# Exploring a minibinder against archaeal peptidyl-tRNA hydrolase

The target is an archaeal peptidyl-tRNA hydrolase.

Target sequence: MLKQVIIIRSDLKMGKGKLAAEAAHASLAAFLKAKEEDRQKWIEGGMKKIVLKVGSEKELVSVFQKLKKEKLPAELIADRGLTQISPGTKTAIGCGPIEEKKIDKITGKMKLL

Starting binder: GRSFRGLSRRERQAVEIFDEYIERFAKVVDEDGGNSPEARRVKEAAVREFRELFSDAEPNSDDYYLFVALLMAIYALLDQ

All structures and binding changes described here are computational predictions, and none has been confirmed by experiment.

## A26N, Y65F and V68F

This variant ranks far worse than the starting design. Originally, binder Y65 rests against target Q40 and I43 and hydrogen-bonds to E44, while binder A26 and V68 only graze the target. The variant has no reliable bound model, so the cause is unclear, though larger side chains at 26 or 68 may crowd the interface.

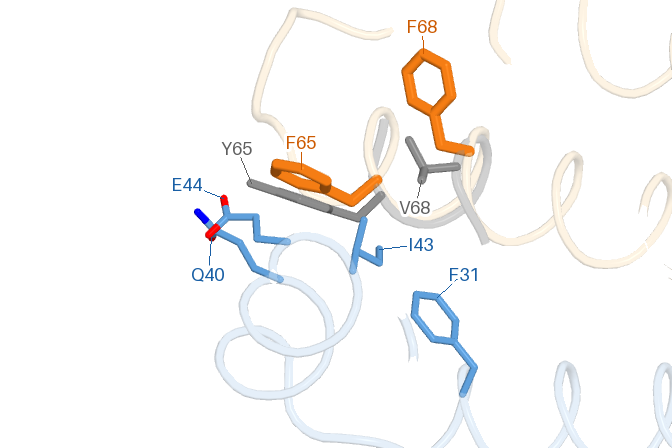
Y65F and V68F near target F31, Q40, I43 and E44, with old side chains in gray, new ones in orange and target residues in blue. Here and below, any dashes link polar atoms that lie close in one sampled model; the text goes by what most predictions agree on, which may be fewer bonds.

## R2N and S3Y

Predicted binding is essentially unchanged. In the binder's N-terminal loop, N2 removes a positive charge near target R80, and Y3 reaches target A29, where serine only brushed E75. Both look helpful on paper, but the starting design stays ahead of any adoption.

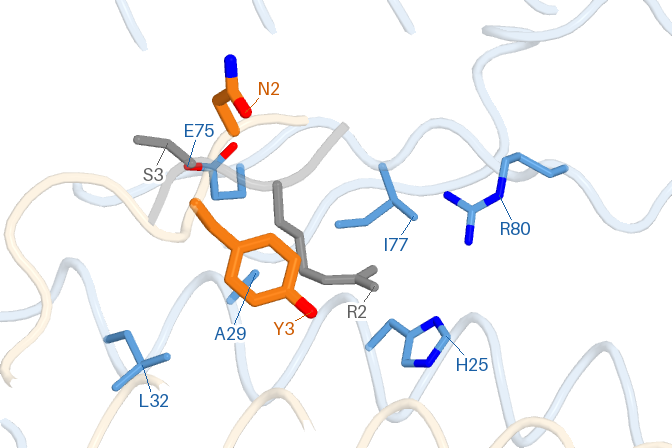
R2N and S3Y near target H25, A29, L32 and R80.

## S3F and V68I

The pair ranks about level with the starting design. Binder F3 also finds target A29, and I68 in helix 3 makes firmer contact with target I43 than valine does. These small hydrophobic additions seem to matter little, and neither is kept.

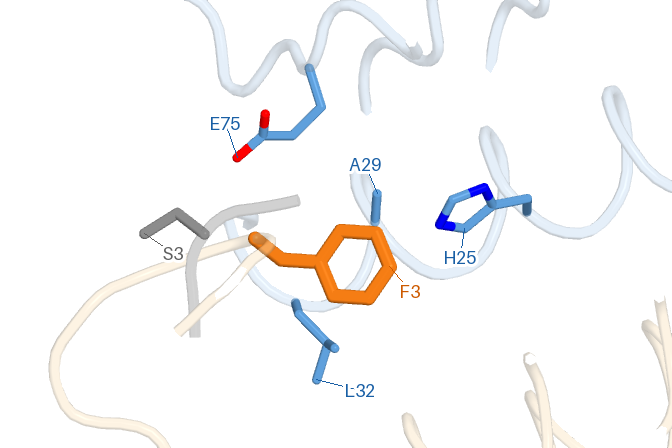
S3F near target H25, A29, L32 and E75.

## F18V, E23Q and V29H

Predicted affinity drops sharply. In the binder's helix 1, F18 normally covers target A24, H25 and L28, E23 forms a salt bridge with target R80, and V29 touches target G17. The variant cannot be placed with confidence. Losing the ring or the charge could be responsible, as could the polar histidine.

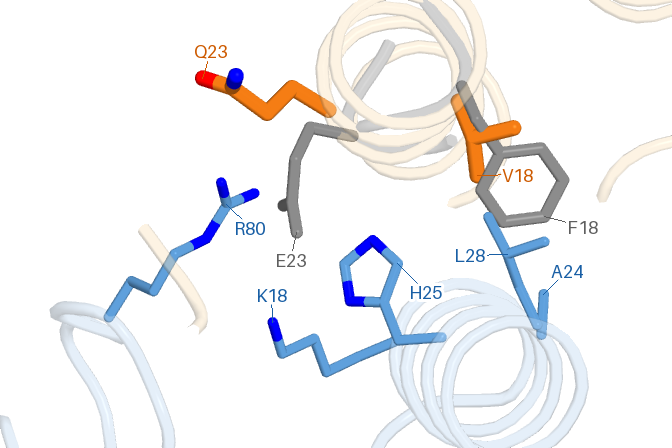
F18V and E23Q, overlaid on the earlier pose, near target A24, H25, L28 and R80.

## G1S, E23D and A73L

The modelled interaction gets much stronger, making this the best design so far. Binder D23 keeps the salt bridge to target R80 and adds a hydrogen bond to H25. In helix 3, L73 reaches target S27 and L28, where alanine made no lasting contact. Binder S1 has no stable partner, so the added hydrogen bond and leucine packing are the likelier contributors, though their shares are unknown.

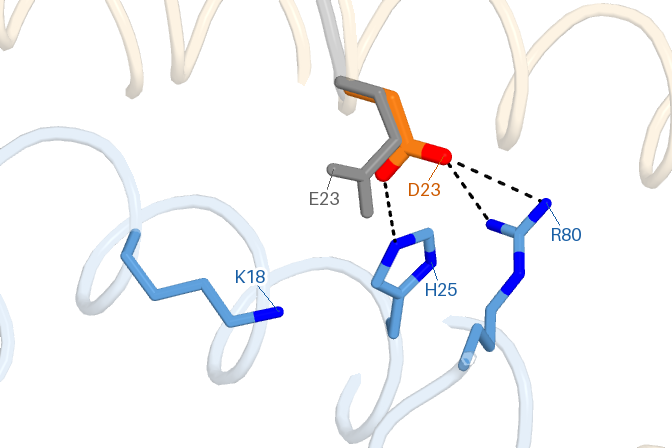
E23D beside target K18, H25 and R80.

## D62P and A69L

These substitutions are expected to enhance affinity, and both are carried forward. Binder P62 still touches target E36, but without aspartate's like charge. Binder A69 met only target F31, whereas L69 spans L28, F31 and W42. Relieving repulsion and filling a hydrophobic patch could each help.

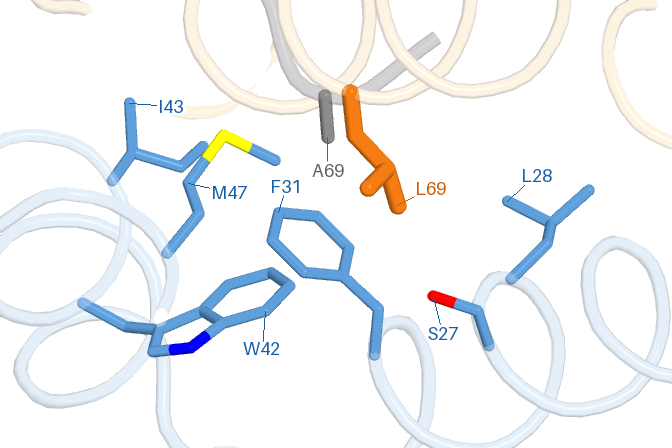
A69L among target L28, F31, W42 and M47.

## R2S and F4N

Predicted affinity holds steady. Neither binder loop position engages the target consistently before or after, so the best design so far stands.

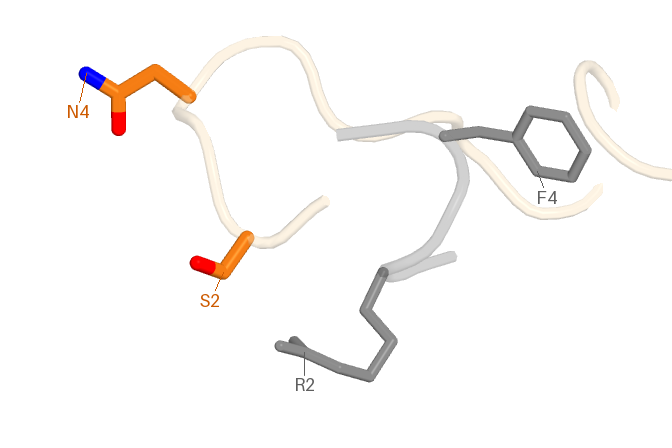
R2S and F4N, with the old binder overlaid on the new pose and no target residue close enough to show.

## V29I and K43A

This variant ranks better and becomes the best design so far. The larger I29 extends the binder's contact from target G17 to K16. Binder position 43, in helix 2, stays off the interface. Elsewhere, binder D30 loses a hydrogen bond to the backbone of target K18, and L73 loses touch with target S27. The isoleucine is a plausible source of the gain, but an indirect effect of K43A cannot be excluded.

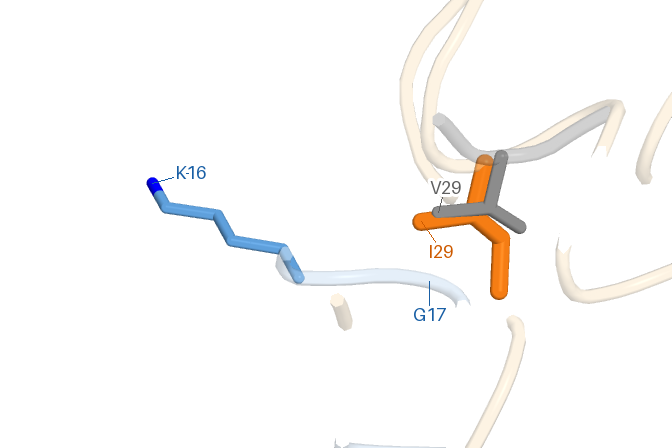
V29I against target K16 and G17.

## F18W, L69I and M72Y

The ranking hardly moves, and the substitutions are dropped. Binder W18 retains phenylalanine's contacts and hydrogen-bonds to target H25, while binder D19 loses its own bond to that histidine. Binder I69 trades target L28 for M47, and Y72 lies against M47 as methionine did. These positions appear to accept related side chains, although gains and losses may be cancelling.

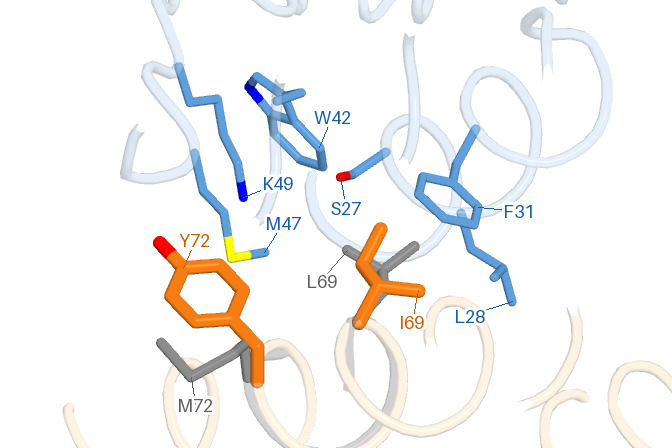
L69I and M72Y near target L28, F31, W42 and M47.

## E16R and D19A

Predicted binding is unchanged. Binder position 16 has no regular target partner with either charge. Binder A19 gives up aspartate's hydrogen bond to target H25, suggesting that this bond is dispensable. Neither substitution is kept.

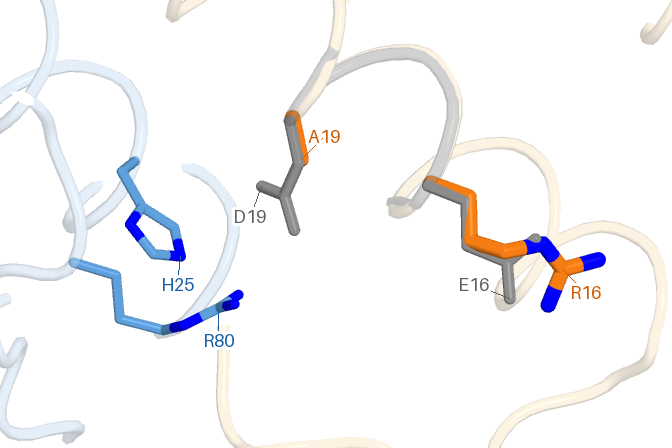
E16R and D19A, shown with target H25 and R80.

## R2L and L70Y

The modelled interaction becomes far weaker. Binder L2 now touches target L28 and A29, and Y70 sits against L28 as leucine did. Meanwhile, binder E11 loses its contact with target L32 and its salt bridge to R39. The bulkier tyrosine or the newly attached loop may shift this edge of the interface, but their effects cannot be separated.

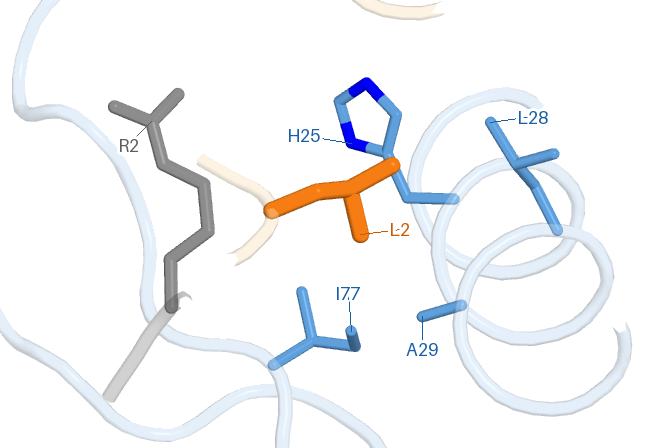
R2L near target H25, L28 and A29, with the old binder overlaid on the new pose.

## D30G, L69W and L73Y

Here predicted affinity decreases steeply. Binder D30 had nestled against target G15 and G17 and hydrogen-bonded to the backbone of K16 and G17, all of which glycine gives up. Binder W69 adds target S27 and M47 to its partners, and Y73 bonds to the backbone of target A24 but leaves L28. Binder L70 and L77 lose their contacts with target L28 and A20, respectively. The large rings may displace helix 3, and losing the aspartate may also be costly.

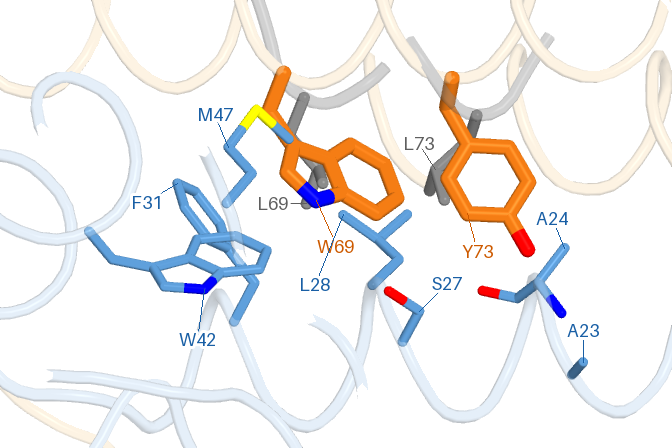
L69W and L73Y among target A24, S27, L28, F31, W42 and M47.

## Y65F and A76E

The variant ranks about even with the best design so far and is not adopted. Binder F65 stays against target Q40 and I43 but loses E44, while E76 gains a salt bridge to target K49. Either these offset each other or both matter little. Because Y65F is tolerated here, A26N and V68F become the likelier causes of the first variant's decline.

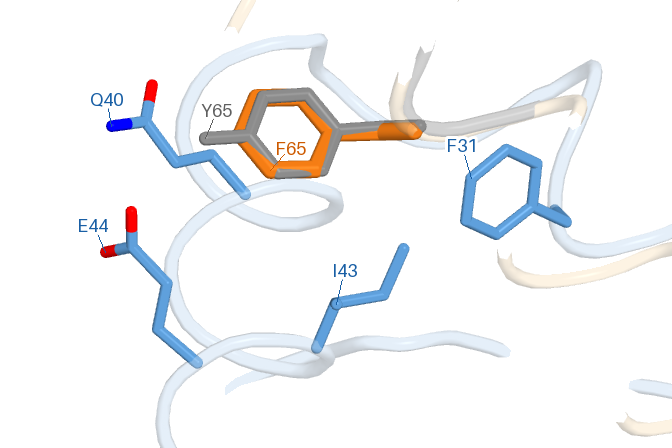
Y65F beside target F31, Q40, I43 and E44.

## R2S and F4N on the updated binder

Once again, no real change in affinity is predicted. This time binder S2 hydrogen-bonds to the backbone of target L32, N4 remains free, and binder D19 loses its bond to target H25. The pair is left behind.

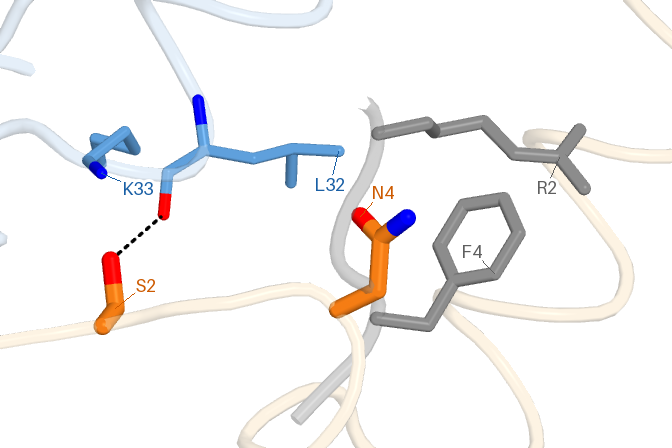
R2S and F4N near target L32 and K33, with the old binder overlaid on the new pose.

## F4N and D19S

The modelled interaction is about as strong as before, so nothing is carried forward. Binder N4 stays clear of the target, and S19 only skims target H25 and R80. Binder D23 picks up a salt bridge to R80 here, possibly compensating. As with D19A, the aspartate at 19 seems optional.

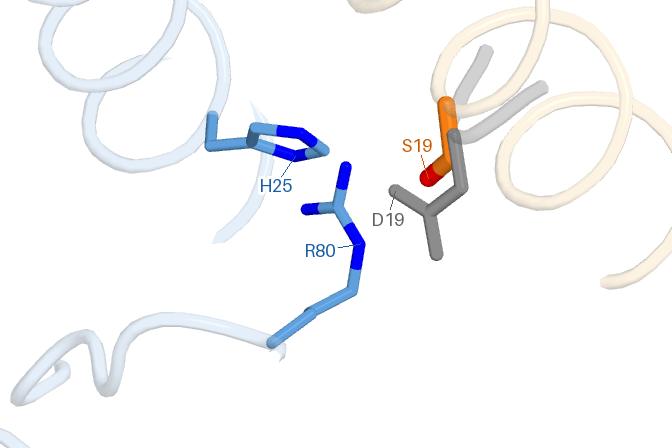
D19S near target H25 and R80.

## I29N and L73D

This pair is expected to reduce affinity greatly. Binder N29 keeps target G17 but loses K16, and neighboring D30 loses its hydrogen bond to the K16 backbone. Binder D73 abandons target A24 and L28 for a salt bridge to K49. That charge pair probably cannot repay the lost hydrophobic packing, though either substitution could drive the decline.

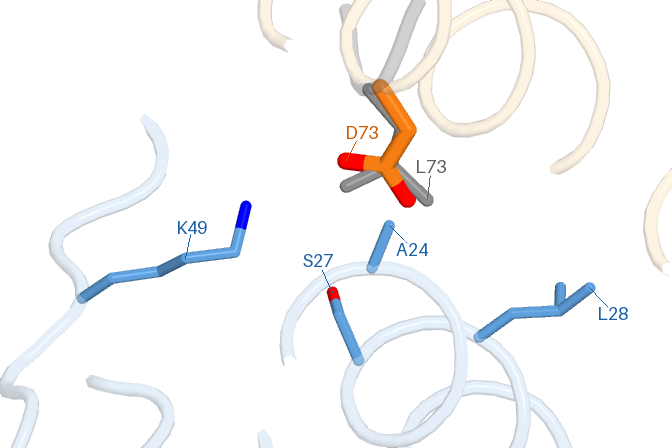
L73D among target A24, S27, L28 and K49.

## The final design

The overall best design carries G1S, E23D, V29I, K43A, D62P, A69L and A73L. It ranks far better than the start, and its interface is predicted with confidence.

Final binder: SRSFRGLSRRERQAVEIFDEYIDRFAKVIDEDGGNSPEARRVAEAAVREFRELFSDAEPNSPDYYLFVLLLMLIYALLDQ

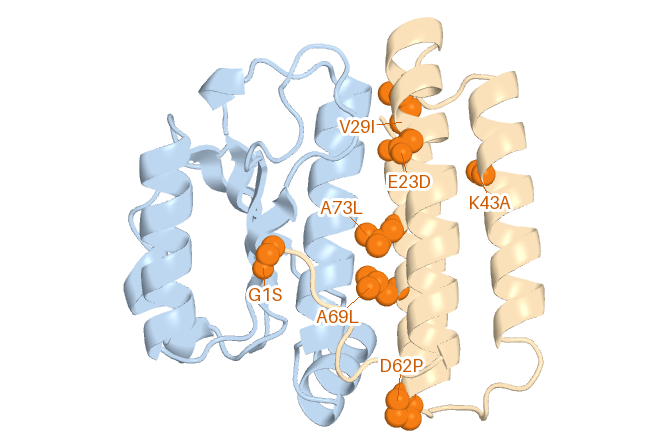
The final complex, with the target in pale blue, the binder in pale orange and side chains that differ from the start as orange spheres.

## What this target wants

The predictions favor hydrophobic coverage of target A24, L28, F31, L32 and W42. The binder supplies it with an aromatic residue at 18 and leucines at 66, 69, 70 and 73, with isoleucine also tolerated at 69. Binder I22 covers target A21 and H25, and a ring at binder 65 lies against target Q40 and I43.

Around this core, the favored designs place binder I29 and D30 at target K16 and G17, where the aspartate accepts backbone hydrogen bonds. They also have an aspartate at binder 23, near target H25 and R80, and an uncharged proline at binder 62, beside target E36. Binder positions 3, 4, 16 and 19 appear permissive.

The predictions argue against large aromatics at 69 and 73 together, tyrosine at 70, a charge at 73, polar residues at 29, and shrinking F18 or D30. Each warning comes from a combination of substitutions, so no single culprit is established. Extra contacts alone do not improve predicted binding, particularly when existing packing is lost to make them.